Researcher: This site on the Ruminococcus [ribosomal protein bS18]-alanine N-acetyltransferase mixes acidic side chains, a basic loop and aromatic rings. How can one nanobody suit all three?

The target is: MQQKVEIVPAAEADLPEILSLAKAAFPDPWTEQQFRQTMCCCYNRIWCARAAGEFCGYAAVSLAGDAVNLDDIAVAPAFRRQGIGRQLLDWAHRQFPENEFWLEVRESNAAAIALYESAGYRQVGFRKRYYRDPEEGAVLMTREVKKT

The starting nanobody is: EVQLQASGGGLVQAGGSLRLSCAASGRTDSIYFTAWFRQAPGKEREFVTAIDLLIGAASYTDSVKGRFTISRDNAKNTVYLEMNSLKPEDTAVYYCATSERGSWRDFYLEEYYDYWGQGTQVTVSS

Here is the predicted structure of the unmutated complex.
């Protein structure tokens, strides 16, 4: 089952919904000030997904030299299990088709790890004690550039 | 707890070069990012560059791209900043900082760095 969405750059008007979702999805989310700073920053991209105008989720990436780091990806509860997480991920990959992608994920988050593996990511490292509340290690994953 | 020692600053002519060092000691096995920030007289401290100590990926603020290179020597727990083609605008106190929790999302934000060095003065004369 797959919900059709439009994915566009996040605007200031999107912040209330992004902040609400981030607080629900992540133990240590960015503050409003941090999101505002990243929306104006050349090192970042933030996109929202909307279905018929209704907010479905967001993704955020950072430009780390020749690599792109997937910082956040989250789907609103009412829109989960409709393929939106994968659509956001695929969208980000299409914006940077010649870049490797990198991410960290809580080692206990089997569902997210499975999603990333289905999208071509592989586990390549580990950062101990990386996350807080609760303290937990991070699995480091990468997606290589597809060769033509 | 991690301690950072920044060094290598000095006075140079425009067009010159300097190499800064940031040596880490203490509990260095859980720091993953090191960055350089700088503060010019009368200005707020600003991000210059960062490196991921595990994978070696680096990012730079636009004004230093192509002139500055950050690198690491993990055996010595030291990060270097090679500064070439220096300009008077590069005059500042340069600070290194490290993070246990830093990520490429937050690498340019001061509040995500847990440990800070004392700073080293770089002065570029015209």
């Amino acid at each position: 089952m797959q919900q059709k969405v439009e994915i566009v750059p996040a605007a200031e008007a999107d912040l209330p919904e992004i902040l609400s979702l981030a607080k629900a999805a992540f133990p240590d989310p960015w503050t409003e000030q941090q999101f505002r700073q990243t929306m104006c920053c050349c090192y970042n991209r933030i996109w929202c997904a909307r279905a018929a105008g209704e907010f479905c989720g967001y993704a955020a990436v950072s430009l780390a030299g020749d690599a792109v780091n997937l910082d956040d990806i989250a789907v609103a509860p009412a829109f989960r299990r409709q393929g939106i997480g994968r659509q956001l991920l695929d969208w980000a990959h299409r914006q940077f088709p010649e870049n490797e992608f990198w991410l960290e994920v809580r080692e206990s988050n089997a569902a997210a790890i499975a999603l990333y593996e289905s999208a071509g990511y592989r586990q390549v490292g580990f950062r101990k004690r990386y996350y807080r509340d609760p303290e937990e290690g991070a699995v480091l994953m990468t997606r290589e550039v597809k060769k033509t | 707890e991690v301690q950072l020692q920044a060094s290598g600053g000095g006075l140079v002519q425009a067009g010159g070069s300097l190499r800064l060092s940031c040596a880490a000691s203490g509990r260095t096995d859980s720091i993953y990012f090191t960055a350089w920030f700088r503060q010019a007289p009368g200005k707020e401290r600003e991000f210059v560059t960062a490196i991921d100590l595990l994978i070696g990926a680096a990012s730079y603020t636009d004004s230093v791209k192509g002139r500055f290179t950050i690198s690491r020597d993990n055996a010595k727990n030291t990060v270097y900043l090679e500064m070439n083609s220096l300009k008077p605008e590069d005059t500042a106190v340069y600070y290194c900082a490290t993070s246990e929790r830093g990520s490429w999302r937050d690498f340019y934000l001061e509040e995500y760095y847990d440990y800070w060095g004392q700073g080293t003065q770089v002065t570029v004369s015209s």

Modeller: We can compare each mutant with the reference, meaning the best design so far. Every structure and outcome here comes from computation rather than measurement. Swaps are always in the binder, and numbering runs sequentially along each chain, without an antibody scheme.

Researcher: Does Tyr112Leu, in CDR3, make this a better binder?

Modeller: No, it is predicted to be about the same. Tyrosine lies against target Gln34 and hydrogen-bonds to it, whereas leucine finds no lasting partner. Binder Thr61 also loses a backbone bond to target Tyr43. These contacts seem dispensable here, but the reference keeps tyrosine.

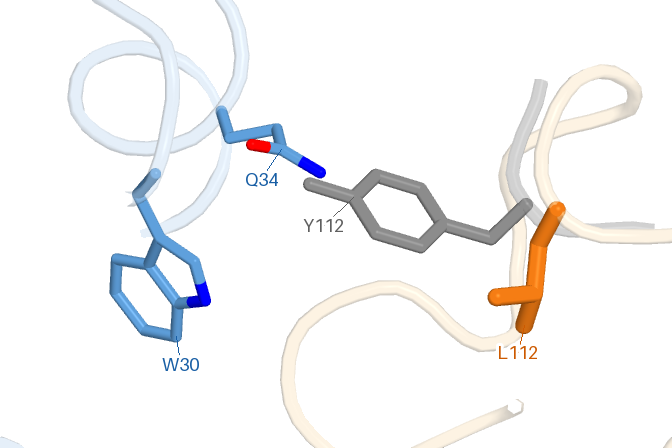
Tyr112Leu is shown with the old side chain gray, the new one orange, and target Trp30 and Gln34 blue. Dashes in these pictures mark polar contacts in a single prediction; the discussion ignores those that don't recur across predictions.

Researcher: Does Asp52Arg, in CDR2, undermine what the reference does well?

Modeller: Yes, predicted binding suffers. Aspartate forms a salt bridge with target Arg127, despite sitting near target Glu104. Arginine would put like charges together in place of that bridge, but the mutant cannot be placed reliably, so this explanation is tentative.

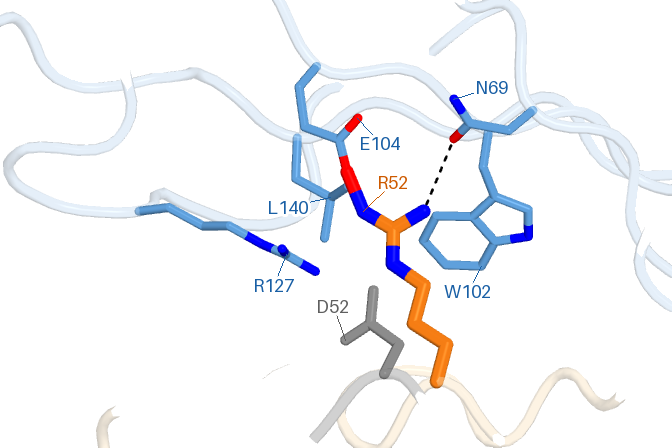
Asp52Arg is shown with target Trp102, Glu104 and Arg127.

Researcher: Does the CDR3 mutant Gly102Ile lose or gain affinity?

Modeller: Neither, as modelled, so glycine stays. Its backbone hydrogen bond to target Tyr130 gives way to a glancing contact, and binder Arg105 loses backbone bonds to target Ser62 and Asp71. A new hydrogen bond from binder Glu111 to target Gln37 may partly compensate.

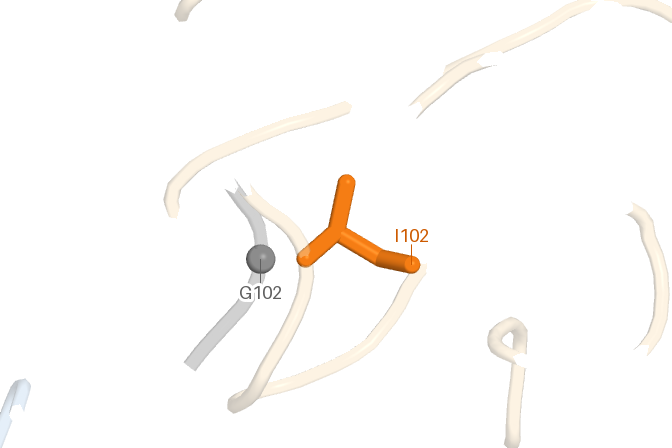
Gly102Ile is shown with no target residue close enough to draw.

Researcher: Would Glu111Gly, also in CDR3, be expected to raise or lower binding?

Modeller: Raise it, most likely, and this mutant becomes the reference. Neither residue holds a steady target contact, and binder Ala58, Thr61 and Arg105 each lose a backbone hydrogen bond to the target. The contacts do not explain the gain.

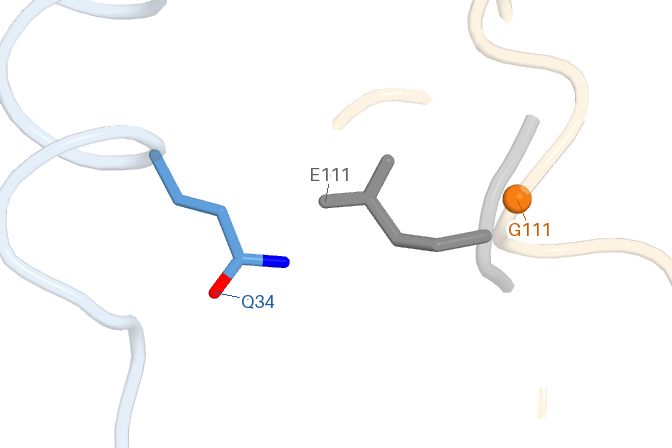
Glu111Gly is shown with target Gln34.

Researcher: Do Ala57Ile in CDR2 and Asp106Gly in CDR3 together make a better binder?

Modeller: Yes, by prediction, and both enter the reference. Alanine rests against target Trp102, while the longer isoleucine also reaches target Ala64, plausibly covering more nonpolar surface. Binder position 106 goes from grazing target Gln34 and Thr38 to grazing Trp30. Binder Leu54, Tyr108 and Tyr112 also settle against target Arg127, Asn44 and Gln34, respectively. Neither swap can take the credit alone.

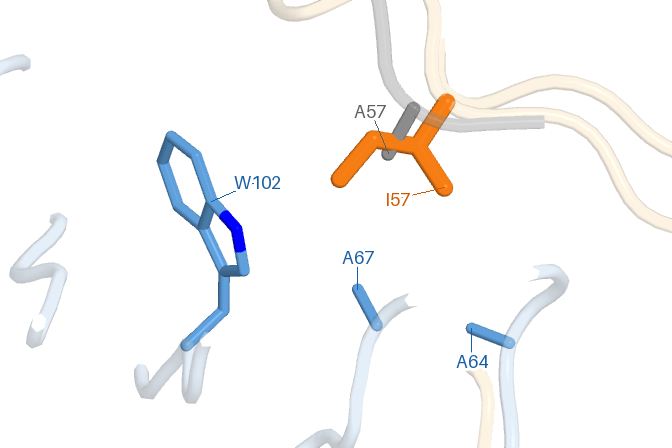
Ala57Ile is shown with target Ala64, Ala67 and Trp102.

Researcher: Do the CDR3 swaps Arg105Tyr and Leu109Tyr undermine the reference?

Modeller: Yes, the pair is predicted to bind worse. Arginine lies along target Trp30 and Asp71 and forms a salt bridge with Asp72. Binder Tyr105 keeps the packing and hydrogen-bonds to Trp30 and Asp71, but loses the bridge. Binder Tyr109 presses against target Gln37, which leucine only skims. Losing a positive charge beside two acids may be the cost, though the swaps are not separated.

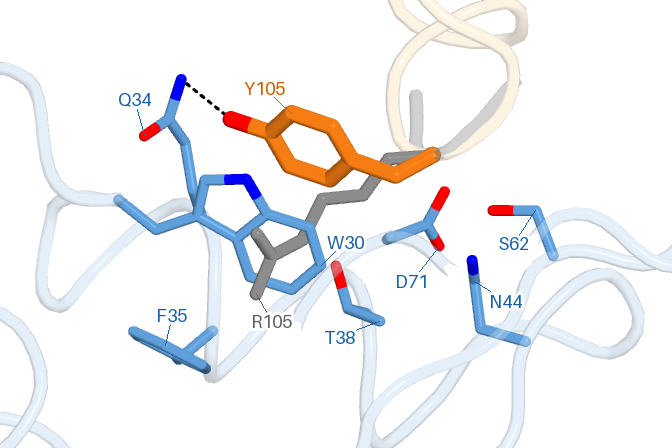
Arg105Tyr is shown with target Trp30, Ser62 and Asp71.

Researcher: Is affinity lost or gained with Tyr32Glu, in CDR1, plus Ile57Trp?

Modeller: Predicted affinity falls sharply. Tyrosine nestles against target Arg127, Lys128 and Tyr130 and hydrogen-bonds to the Lys128 backbone. Glutamate trades all that for a salt bridge with Arg127. Binder Trp57 keeps target Trp102 but loses Ala64. CDR3 contacts shift too, with binder Phe107 moving from target Tyr43 to Ala64. The missing ring, the added bulk or both could be responsible.

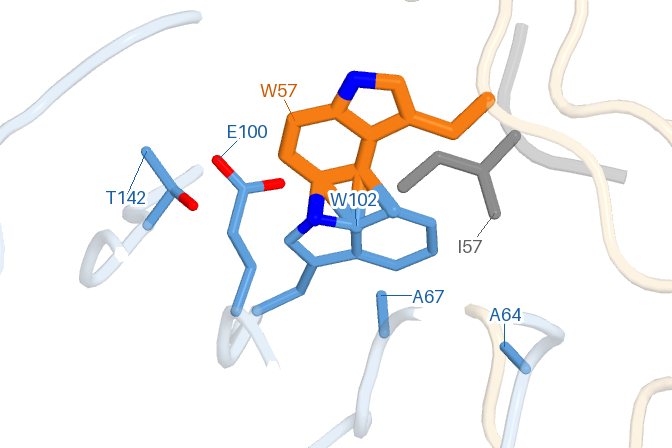
Ile57Trp is shown with target Ala64, Ala67 and Trp102.

Researcher: Would Trp104Tyr, in CDR3, raise or lower binding?

Modeller: It is expected to lower it. Both residues sit against target Ala64 and Asn69, with a backbone hydrogen bond to Ser62, so the local contacts do not explain the drop. Elsewhere, binder Tyr112 loses its packing with target Gln34. Tryptophan's larger ring system may simply fill the space better.

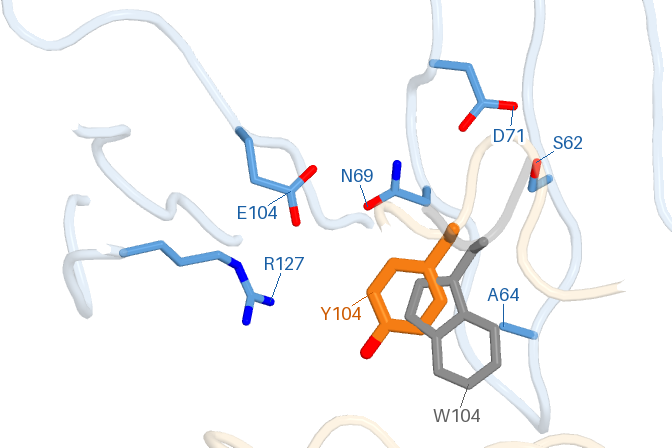
Trp104Tyr is shown with target Ser62, Ala64 and Asn69.

Researcher: Does Tyr32Ile with Arg101Leu, in CDR3, make a better binder?

Modeller: No, a worse one in the prediction. Isoleucine retains only target Tyr130 and has no hydroxyl to bond with the Lys128 backbone. Binder Arg101 lies against target Arg132 despite their like charges, while leucine makes no stable contact. Binder Ser103 gains a backbone bond to target Tyr130, but either swap may loosen the hold on this loop.

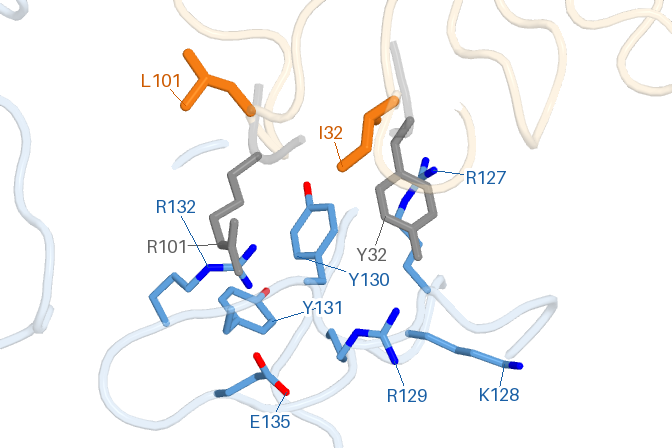
Tyr32Ile and Arg101Leu are shown with target Arg127, Lys128, Tyr130 and Arg132.

Researcher: Does Ile55Thr, in CDR2, undermine the reference's strengths?

Modeller: No, it is predicted to build on them, and it becomes the reference. Both side chains meet target Trp102, but binder Leu54 now reaches target Leu140, and binder Arg101 reaches target Tyr130. The smaller, more polar threonine may let the loops seat more closely.

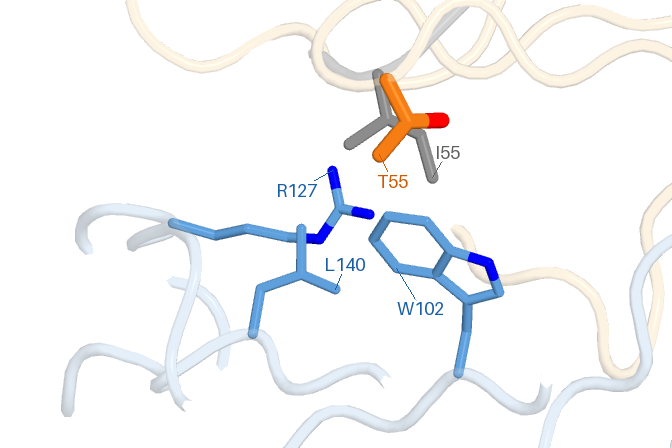
Ile55Thr is shown with target Trp102, Arg127 and Leu140.

Researcher: Does a mutant with Thr55Ile and Arg101Lys lose or gain affinity?

Modeller: It loses a great deal, as computed. Isoleucine still touches target Trp102 but undoes the previous gain. Lysine keeps arginine's charge yet loses its contacts with target Tyr130 and Arg132. That suggests arginine's flat guanidinium group matters, although lysine cannot take all the blame.

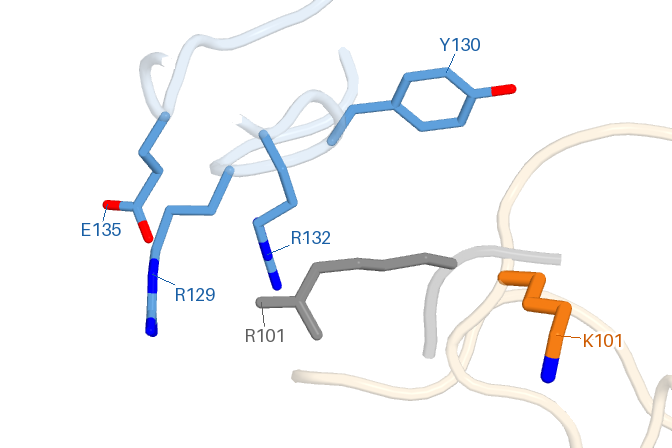
Arg101Lys is shown with target Tyr130 and Arg132.

Researcher: Would Trp104Asn be expected to raise or lower binding?

Modeller: Lower it, most likely. Asparagine stays against target Asn69 and hydrogen-bonds to it and to target Glu104, but gives up the Ala64 contact and the backbone bond to Ser62. Together with the tyrosine result, this suggests that polar groups cannot replace tryptophan's broad surface.

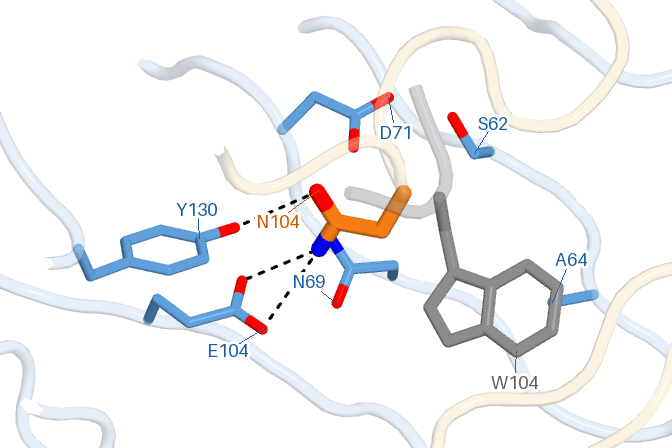
Trp104Asn is shown with target Ser62, Ala64, Asn69 and Glu104.

Researcher: Does Ile57Val improve the binder?

Modeller: No, it is modelled as worse. In the current reference, isoleucine spans target Ala64, Ala67 and Trp102. Valine, a carbon smaller, reaches only Ala64, and binder Arg101 slips from target Tyr130. This patch seems to reward isoleucine's reach.

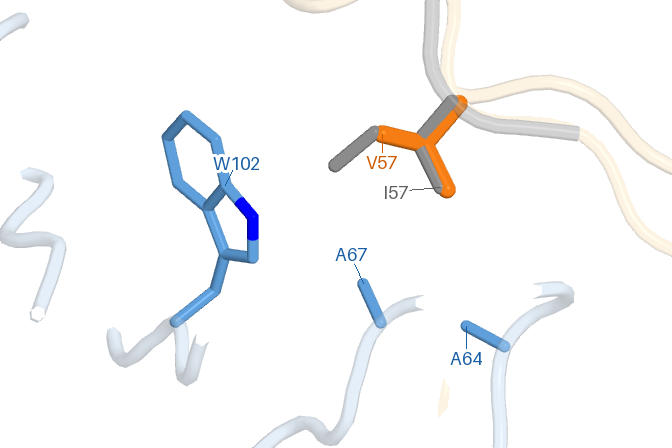
Ile57Val is shown with target Ala64, Ala67 and Trp102.

Researcher: Does Asp52Val undermine the reference?

Modeller: Yes, severely, according to the prediction. Valine gives up the salt bridge to target Arg127 and finds no steady partner. Binder Tyr32, Leu54 and Arg101 each lose a contact with that stretch of the target, although binder Glu100 and Gly102 gain backbone bonds to Arg127. Both replacements of Asp52 fare worse, suggesting that its charge anchors this region.

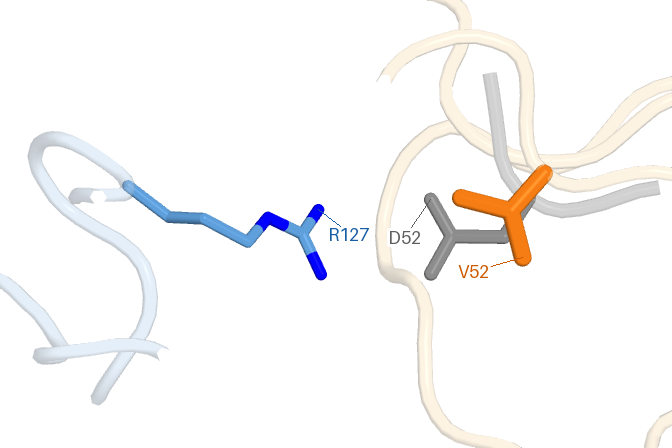
Asp52Val is shown with target Arg127.

Researcher: Does Tyr32Arg with Ser59Gly, in CDR2, lose or gain affinity?

Modeller: The predicted loss is large. Arginine forms a salt bridge with target Glu104, but lies against the like-charged Arg127 and lacks tyrosine's bond to the Lys128 backbone. Binder Arg101 also loses its packing with target Tyr130 and Arg132. Binder position 59 only brushes the target around Ala64 and Gly65 either way. Repulsion is a plausible cause, though glycine's flexibility could contribute.

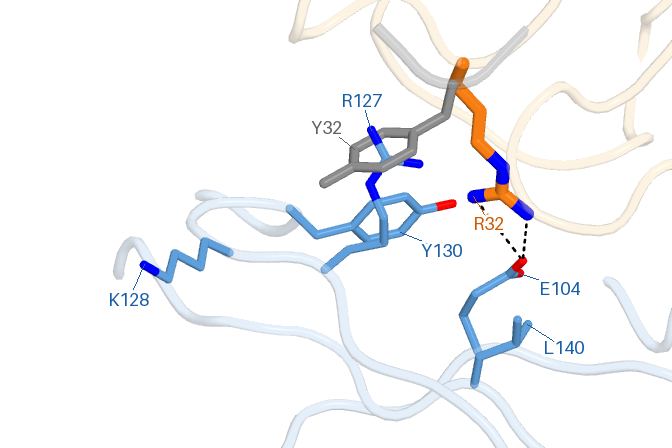
Tyr32Arg is shown with target Glu104, Arg127 and Lys128.

Researcher: Which design is best overall?

Modeller: The one carrying Ile55Thr, Ala57Ile, Asp106Gly and Glu111Gly. It is predicted to bind far better than the start, with a confidently modelled interface.

Its sequence is: EVQLQASGGGLVQAGGSLRLSCAASGRTDSIYFTAWFRQAPGKEREFVTAIDLLTGIASYTDSVKGRFTISRDNAKNTVYLEMNSLKPEDTAVYYCATSERGSWRGFYLEGYYDYWGQGTQVTVSS

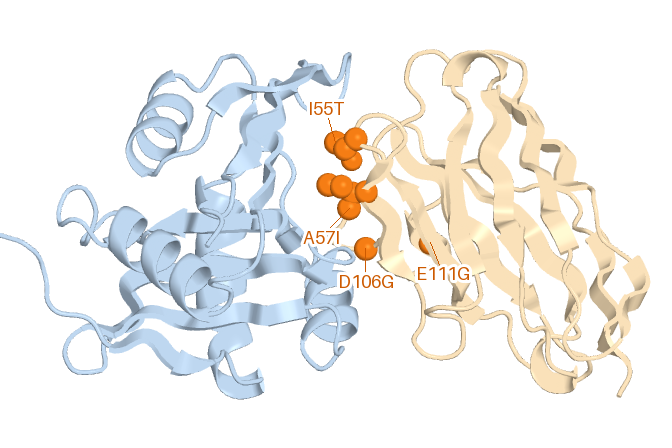
The final complex is shown with the target pale blue, the binder pale orange, and side chains that differ from the start as orange spheres.

Researcher: What does this target want from a binder?

Modeller: The predictions favor binder Asp52 opposite target Arg127, a broad Trp104 against target Ala64 and Asn69, and Ile57 across the nonpolar patch beside target Trp102, with the smaller Thr55 nearby. They also favor glycine at binder position 111, for unclear reasons, and accept it at 106.

Evidence from paired swaps is less certain, but supports keeping binder Tyr32 and Arg101 as flat groups against the basic loop, and binder Arg105 as a positive partner for target Asp72. The predictions argue against removing the binder's acid at 52, shrinking its side chains at 57 or 104, or trading aromatic packing for a new hydrogen bond or salt bridge.